# Tuning an antibody against a Streptomyces DUF5133 protein

The target is a DUF5133 domain-containing protein from Streptomyces, possibly just one domain of it. All structures and binding outcomes here are computed, not measured.

Target sequence: MLTPDPRYLRSLLARYADLRIAQCHGERGLEQRLEDVTYTLCVATGTTRVEDALAKADALLAAPADTASGTGPAPGGAELVA

Starting antibody Fv: VH: QVQLQESGPGLVKPSETLSLTCTVSGGSVSSSSFDWGWIRQPPGKGLEWIGSIYSSGSTYYNPSLKSRVTISVDTSKNQFSLKMNSMTAADTAVYYCARAHRISLGPRVLIIVGPFSYWGQGTLVTVSS VL: QSALTQPPSVSGAPGQRVAISCTGSSANVEDLTSVHWYQQLPRTAPKLLIYGNDLRLSGVPDRFSGSQSGTSASLVITGLQPEDEADYFCQSWDWITNATVFGTGTKVTVL

A model of the two together, with the target as the first chain:
Amino acid sequence: MLTPDPRYLRSLLARYADLRIAQCHGERGLEQRLEDVTYTLCVATGTTRVEDALAKADALLAAPADTASGTGPAPGGAELVA
Amino acid sequence: QVQLQESGPGLVKPSETLSLTCTVSGGSVSSSSFDWGWIRQPPGKGLEWIGSIYSSGSTYYNPSLKSRVTISVDTSKNQFSLKMNSMTAADTAVYYCARAHRISLGPRVLIIVGPFSYWGQGTLVTVSS
Amino acid sequence: QSALTQPPSVSGAPGQRVAISCTGSSANVEDLTSVHWYQQLPRTAPKLLIYGNDLRLSGVPDRFSGSQSGTSASLVITGLQPEDEADYFCQSWDWITNATVFGTGTKVTVL
Repeated sequence: MLTPDPRYLRSLLARYADLRIAQCHGERGLEQRLEDVTYTLCVATGTTRVEDALAKADALLAAPADTASGTGPAPGGAELVA
Repeated sequence: QVQLQESGPGLVKPSETLSLTCTVSGGSVSSSSFDWGWIRQPPGKGLEWIGSIYSSGSTYYNPSLKSRVTISVDTSKNQFSLKMNSMTAADTAVYYCARAHRISLGPRVLIIVGPFSYWGQGTLVTVSS
Repeated sequence: QSALTQPPSVSGAPGQRVAISCTGSSANVEDLTSVHWYQQLPRTAPKLLIYGNDLRLSGVPDRFSGSQSGTSASLVITGLQPEDEADYFCQSWDWITNATVFGTGTKVTVL
């Protein structure tokens, strides 16, 4: 079983979060971009729904260092612990 | 519409402690959706993030400053504050408070902080004897 | 490393195109994943223009655009106007220290 590179996974999560923030600001026309990053997150995590992708990513980034590639803080996050 | 306003002394003596307060109106410091930050700018120079605080009291500091910085929140006054010890002339700057979006994507580690979308007008703090 | 590298200044005539680079110069900020851009007019607070690399905040003119590729991000101003004369800062995240990092700043001069 391959695990995704934590840096790559964090970059996808940052993009997803930025698009979610844009929706909070009332920006329109984001549906295709959200679908694209959601699909990529699902592929990277081996899931079919964004909720499952986010839960899997959270678990993968919380895993001890000896079970995955190196981990570091999330982009733009105030609190992200390996 | 959220508004942020810095308040505090404009003059601080060397080695003393700076104490600034940001008053938030049109929104709540208790919100789970936002981080509250302090950023400074020496005259004619760039922006330096000092630290941020979340409504729980969780803080996050610039590593180069964290030994002398404390940020706190007072939910009853709808304020958050900066305390910076051991001030020197190099700390002369305009100090800004600002708000950023905070998104929790998962129960453990997935917290993402966005850009600072709302800023106070800034307050000049001069360190001089 | 606690700063992103930007050119100190760029200039252009009215109507021209200018570009401002923002580069992570060390291993801990080398891959820029989410870059925000701020405009600071003289004696005013910074104002958010672009966030998440290319998302324009509502009310920002469409002559401002952002992009990112690998270790570098760019803010482009087309149709340069006299009111665009300001300082511009990028911002990203140092993923090793978990800290907000601003760029060194770029002064845009309209000739």

Numbering runs sequentially along each chain. The heavy-chain CDR-H3 lays hydrophobic side chains against target Leu13, Ala17 and Ile21, and its backbone hydrogen-bonds to target Asp58. The light chain adds polar contacts with target Arg7, Arg15, Asp18, His25, Glu27 and Arg33. Each round modifies the incumbent, the best design so far.

## Round 1

What do heavy-chain R108K and L110F do in CDR-H3?

Result: Predicted affinity is about the same, so the incumbent stays. Lys108 loses arginine's contacts with target Asp58. Phe110 keeps leucine's backbone hydrogen bond there and its packing against target Leu13, suggesting room for a ring.

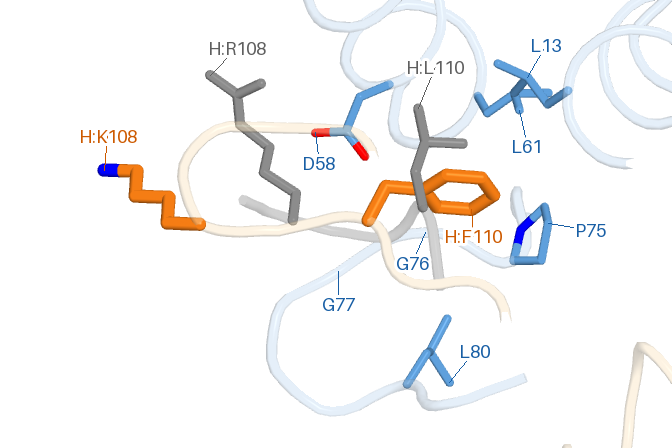
Heavy-chain R108K and L110F near target Leu13, Asp58 and Leu61, with old side chains gray, new ones orange and target residues blue. These views use one predicted model apiece and draw its polar contacts as dashes; the text counts only contacts that most of the models share.

## Round 2

How does light-chain D94N in CDR-L3 fare?

Result: The variant is expected to be a stronger binder and becomes the incumbent. Neither residue steadily touches the target, so the benefit of removing this charge is presumably indirect. The pose shifts, and heavy-chain Ser117 gains a hydrogen bond to target His25.

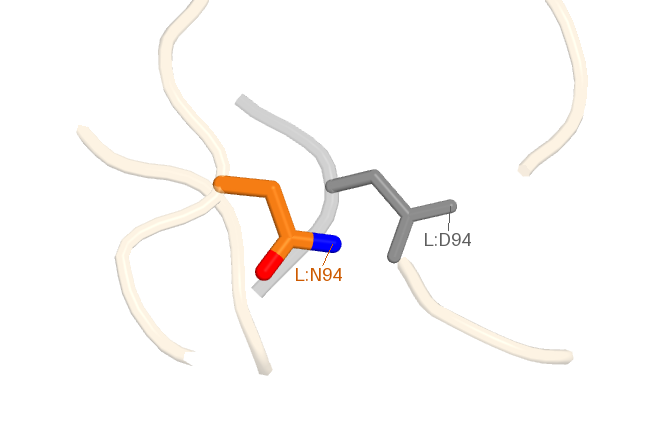
Light-chain D94N, with the old binder overlaid on the new pose and no target residue close enough to draw.

## Round 3

What follows from light-chain E30V and S34R in CDR-L1?

Result: Predicted affinity is lower, and both are dropped. Val30 loses glutamate's salt bridge and packing with target Arg7. Arg34 replaces serine's hydrogen bond to target Asp18 with a salt bridge, but its bulk may disturb the fit: heavy-chain Ser117 loses its bond to target His25.

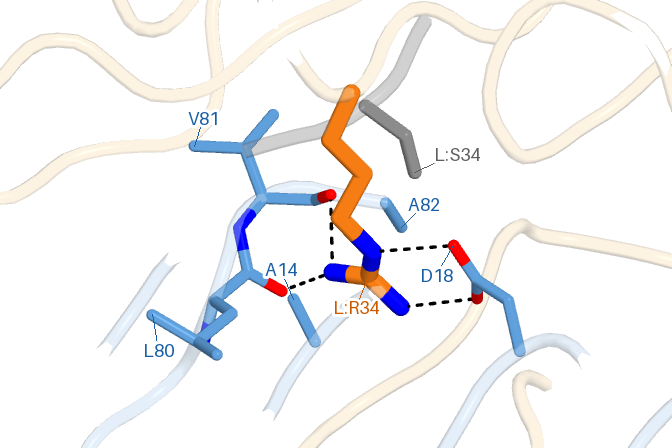
Light-chain S34R beside target Ala14 and Asp18.

## Round 4

What happens with light-chain Y51L in the framework and G52K in CDR-L2?

Result: The predicted effect is negative, so the incumbent stands. Leu51 cannot make tyrosine's hydrogen bond to target His25. Lys52 loses glycine's backbone bond to target Arg15 and brings positive charge near target Arg33. Either could be responsible.

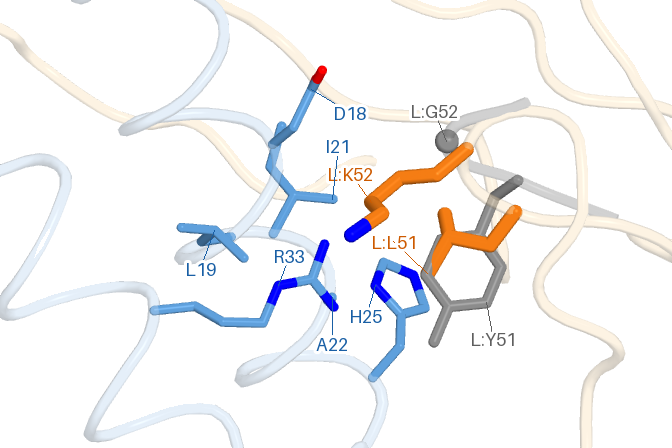
Light-chain Y51L and G52K among target Asp18, Ala22, His25 and Arg33.

## Round 5

How do heavy-chain H101Y and light-chain G52Y fare together?

Result: This design is expected to be a much weaker binder and is discarded. Tyr101 keeps histidine's packing on target Ile21 and Cys24, adding His25 and a hydrogen bond to the Cys24 backbone. Tyr52 lies against target Asp18, Ile21 and Ala22, while light-chain positions 52 and 54 both lose target Arg15. A ring replacing glycine may crowd the helix.

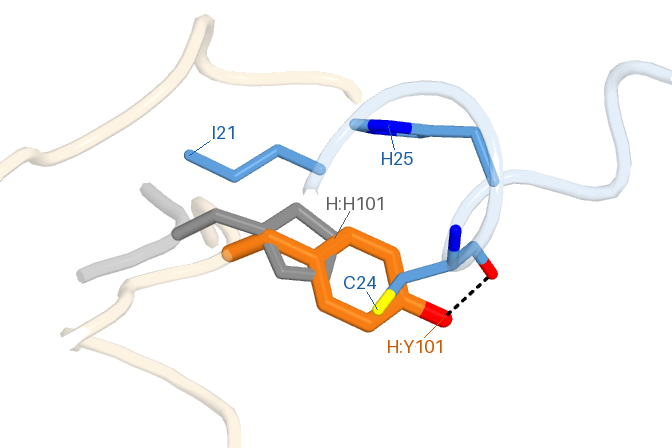
Heavy-chain H101Y beside target Ile21, Cys24 and His25.

## Round 6

What do light-chain D54Y and R56K do in CDR-L2?

Result: The predicted effect is neutral, and neither is kept. Lys56, like arginine, only grazes target Glu27. The Asp54 salt bridge and Gly52 backbone bond to target Arg15 both disappear, suggesting that these contacts are dispensable.

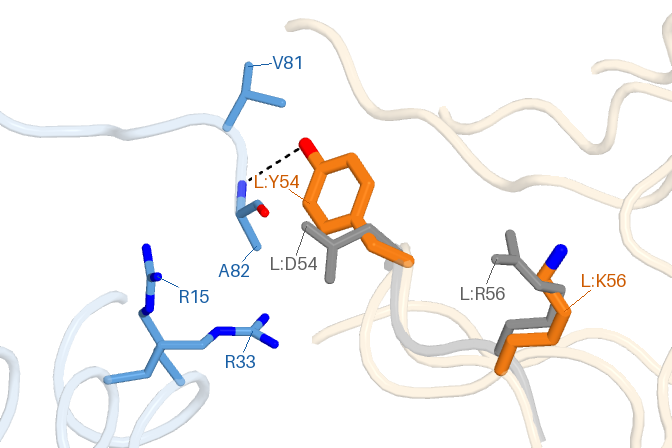
Light-chain D54Y and R56K, with target Arg15 and Arg33.

## Round 7

What comes of light-chain G52Q and L57Y?

Result: A weaker binder is expected, leaving the incumbent in place. Tyr57 packs against target His25 as leucine does. Gln52 trades the bond to target Arg15 for one to Asp18, while heavy-chain His101 loses target Ile21 and Ser117 loses its bond to target His25. The new side chain at 52 may displace them.

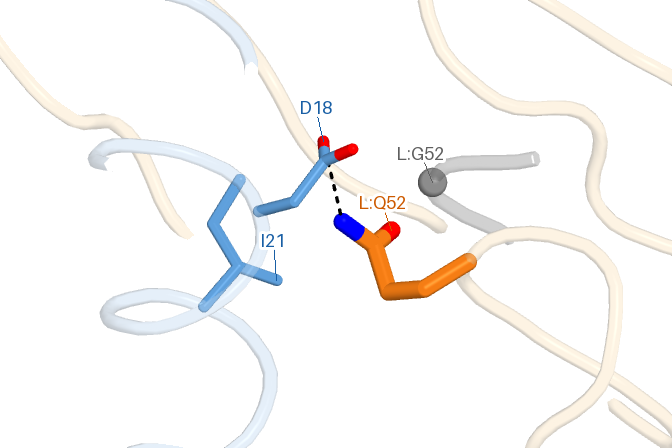
Light-chain G52Q beside target Asp18 and Ile21.

## Round 8

How do heavy-chain L110S and light-chain E30M fare?

Result: Predicted affinity holds level, and the incumbent remains. Ser110 gives up leucine's packing on target Asp58. Met30 still packs against target Arg7, without a salt bridge. Round 3's setback may therefore reflect Arg34 or lost packing more than lost charge.

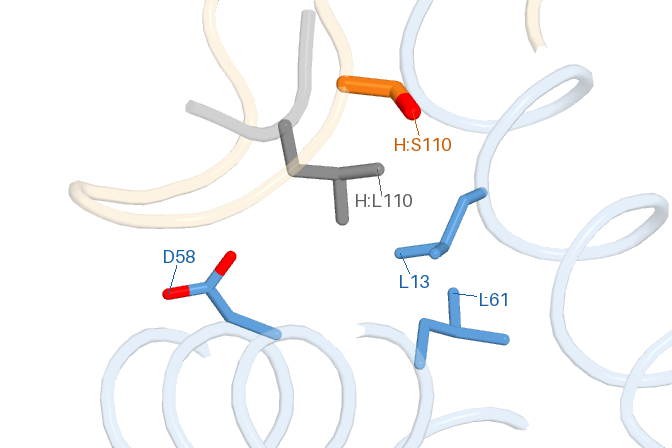
Heavy-chain L110S near target Leu13, Asp58 and Leu61.

## Round 9

What about light-chain D31Y and G52I?

Result: The predicted effect is negligible, so neither is adopted. Position 31 makes no steady contact either way. Ile52 packs against target Asp18, Ile21 and Ala22, with the same losses as in round 7. Hydrophobic packing may compensate, though the contacts do not settle this.

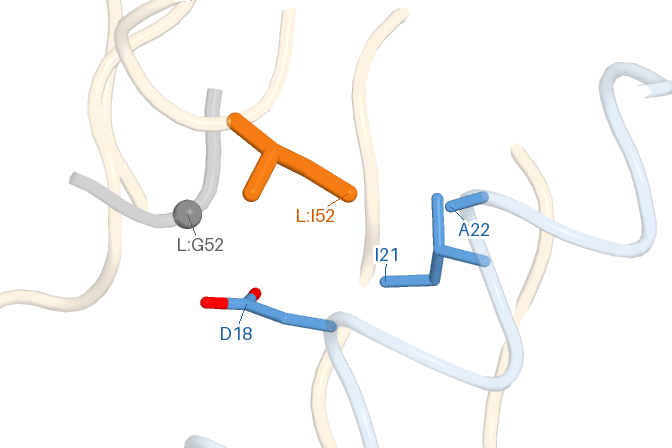
Light-chain G52I against target Asp18, Ile21 and Ala22.

## Round 10

What do light-chain L57K and W95M do?

Result: Predicted affinity is higher, making this the incumbent. Lys57 retains leucine's packing on target His25. In CDR-L3, Met95 keeps tryptophan's contact with target Arg10 but loses Leu13, and neighboring light-chain Ile96 now reaches Arg10. Flexible methionine may let the loop settle, but neither substitution is tested alone.

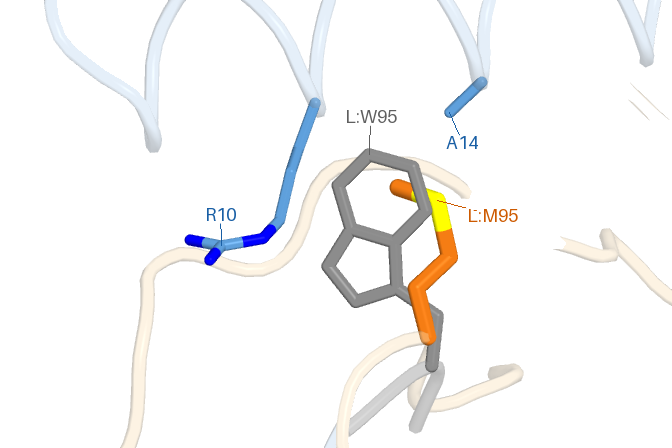
Light-chain W95M near target Arg10 and Ala14.

## Round 11

How does heavy-chain H101Y fare with light-chain T33I?

Result: The predicted effect is positive, and both are carried forward. Tyr101 extends histidine's packing from target Ile21 and Cys24 to His25. Ile33 adds target Arg10 to threonine's contact with Ser11. Since Tyr101 is accommodated here, Tyr52 looks the likelier cause of round 5's decline.

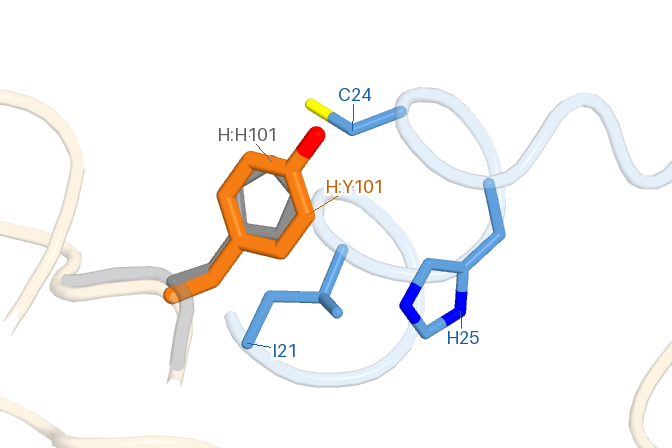
Heavy-chain H101Y against target Ile21, Cys24 and His25.

## Round 12

What follows from light-chain D31G and the reversal I33T?

Result: Predicted affinity is essentially unchanged, so the incumbent stays. Position 31 still lacks steady contact, and Thr33 touches target Ala14 instead of Arg10 and Ser11. This hints that Tyr101 supplies more of round 11's gain, unless Gly31 masks a loss.

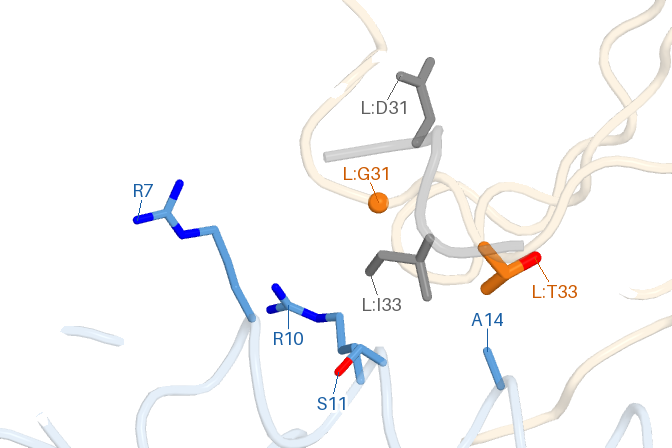
Light-chain D31G and I33T near target Arg7, Arg10, Ser11 and Ala14.

## Round 13

What happens with light-chain G52F and R56K?

Result: Predicted affinity is far lower, and the pair is dropped. Lys56 stays peripheral, as in round 6. Phe52 exchanges the bond to target Arg15 for packing on Asp18, Ile21 and Ala22, and light-chain Tyr51 loses its hydrogen bond to target His25. Again, a ring seems too bulky here.

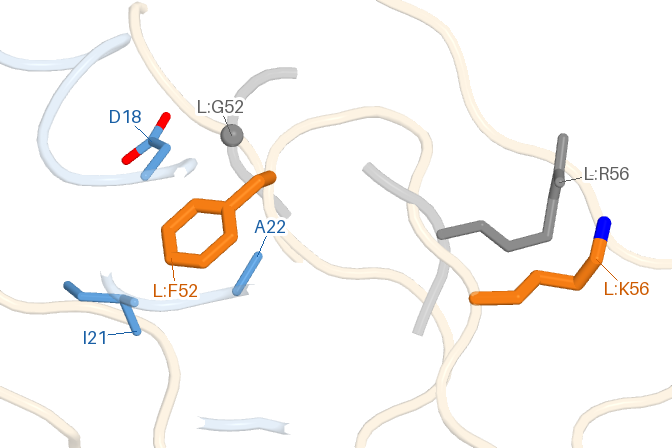
Light-chain G52F and R56K, with target Asp18, Ile21 and Ala22.

## Round 14

How do heavy-chain V113I and light-chain D31G fare?

Result: An equally strong binder is expected, and the incumbent remains. Neither valine nor isoleucine at 113 steadily contacts the target, and Gly31 only brushes target Arg10. Both positions appear marginal.

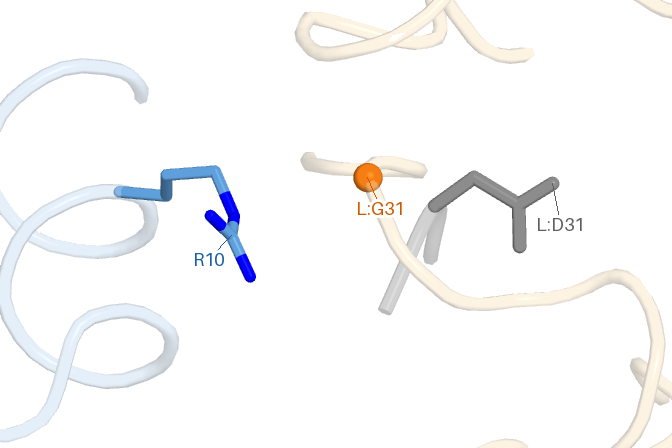
Light-chain D31G near target Arg10.

## Round 15

What do heavy-chain L110I and light-chain S58A do?

Result: The predicted effect is neutral, and neither is retained. Ile110 keeps leucine's packing on target Asp58 and Leu61, adding a backbone bond to Asp58. Ala58 preserves the hydrogen bond to target Glu27, which uses the binder's backbone and needs no hydroxyl.

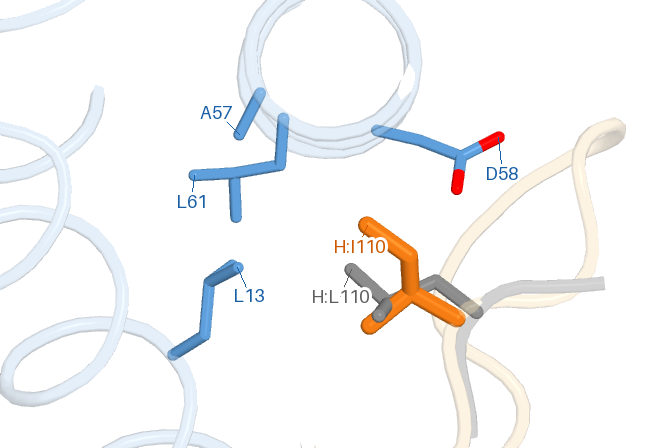
Heavy-chain L110I beside target Asp58 and Leu61.

## Round 16

What comes of heavy-chain Y101L with L110I?

Result: The variant is expected to be a weaker binder and is set aside. Leu101 touches the same target residues as tyrosine, but Ile110 loses target Leu61 and heavy-chain Ser117 loses its packing on target His25. With L110I tolerated in round 15, the missing ring is the likelier cause.

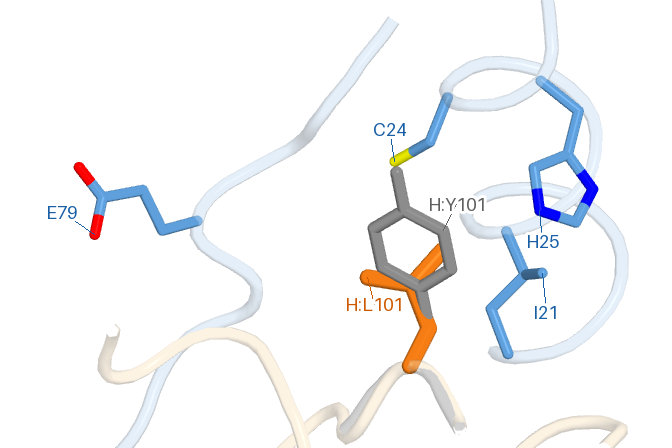
Heavy-chain Y101L beside target Ile21, Cys24 and His25.

## What the target wants

The best design comes from round 11 and carries heavy-chain H101Y with light-chain T33I, L57K, D94N and W95M. Its predicted affinity is far higher than at the start, and its interface is modelled with confidence.

Final sequence: VH: QVQLQESGPGLVKPSETLSLTCTVSGGSVSSSSFDWGWIRQPPGKGLEWIGSIYSSGSTYYNPSLKSRVTISVDTSKNQFSLKMNSMTAADTAVYYCARAYRISLGPRVLIIVGPFSYWGQGTLVTVSS VL: QSALTQPPSVSGAPGQRVAISCTGSSANVEDLISVHWYQQLPRTAPKLLIYGNDLRKSGVPDRFSGSQSGTSASLVITGLQPEDEADYFCQSWNMITNATVFGTGTKVTVL

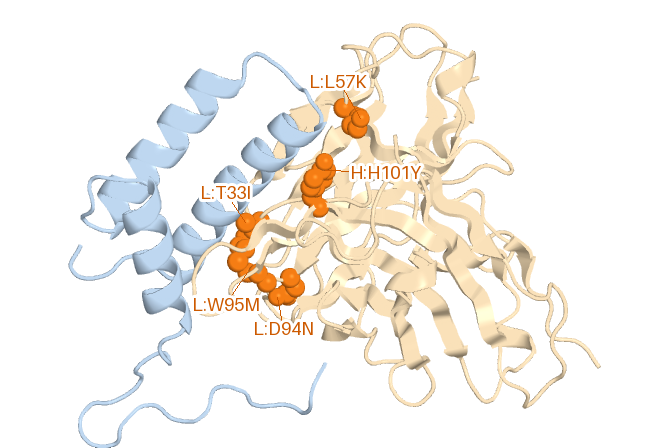
The final complex, with the target pale blue, the binder pale orange and side chains that differ from the start as orange spheres.

The predictions favor covering the target's helical surface from Arg7 to His25. On the heavy chain, that means tyrosine at 101 against target Ile21, Cys24 and His25, with Ser117 bonding to His25. Aliphatic Ile103, Leu105 and Ile112, never varied, cover target Leu13 and Ala17. Position 110 tolerates several kinds of side chain.

On the light chain, the favored design has Tyr51 and Lys57 at target His25, small polar Ser34 at target Asp18, and nonpolar Met95 and Ile96 along target Arg10. Neutral asparagine at 94 is the only gain traced to a single substitution.

Glycine is the safest choice at light-chain 52: isoleucine is tolerated, lysine and glutamine accompany predicted losses, and aromatic rings accompany the largest. The predictions also caution against pairing light-chain Val30 with Arg34, and against assuming that an added salt bridge or extra packing improves the whole fit.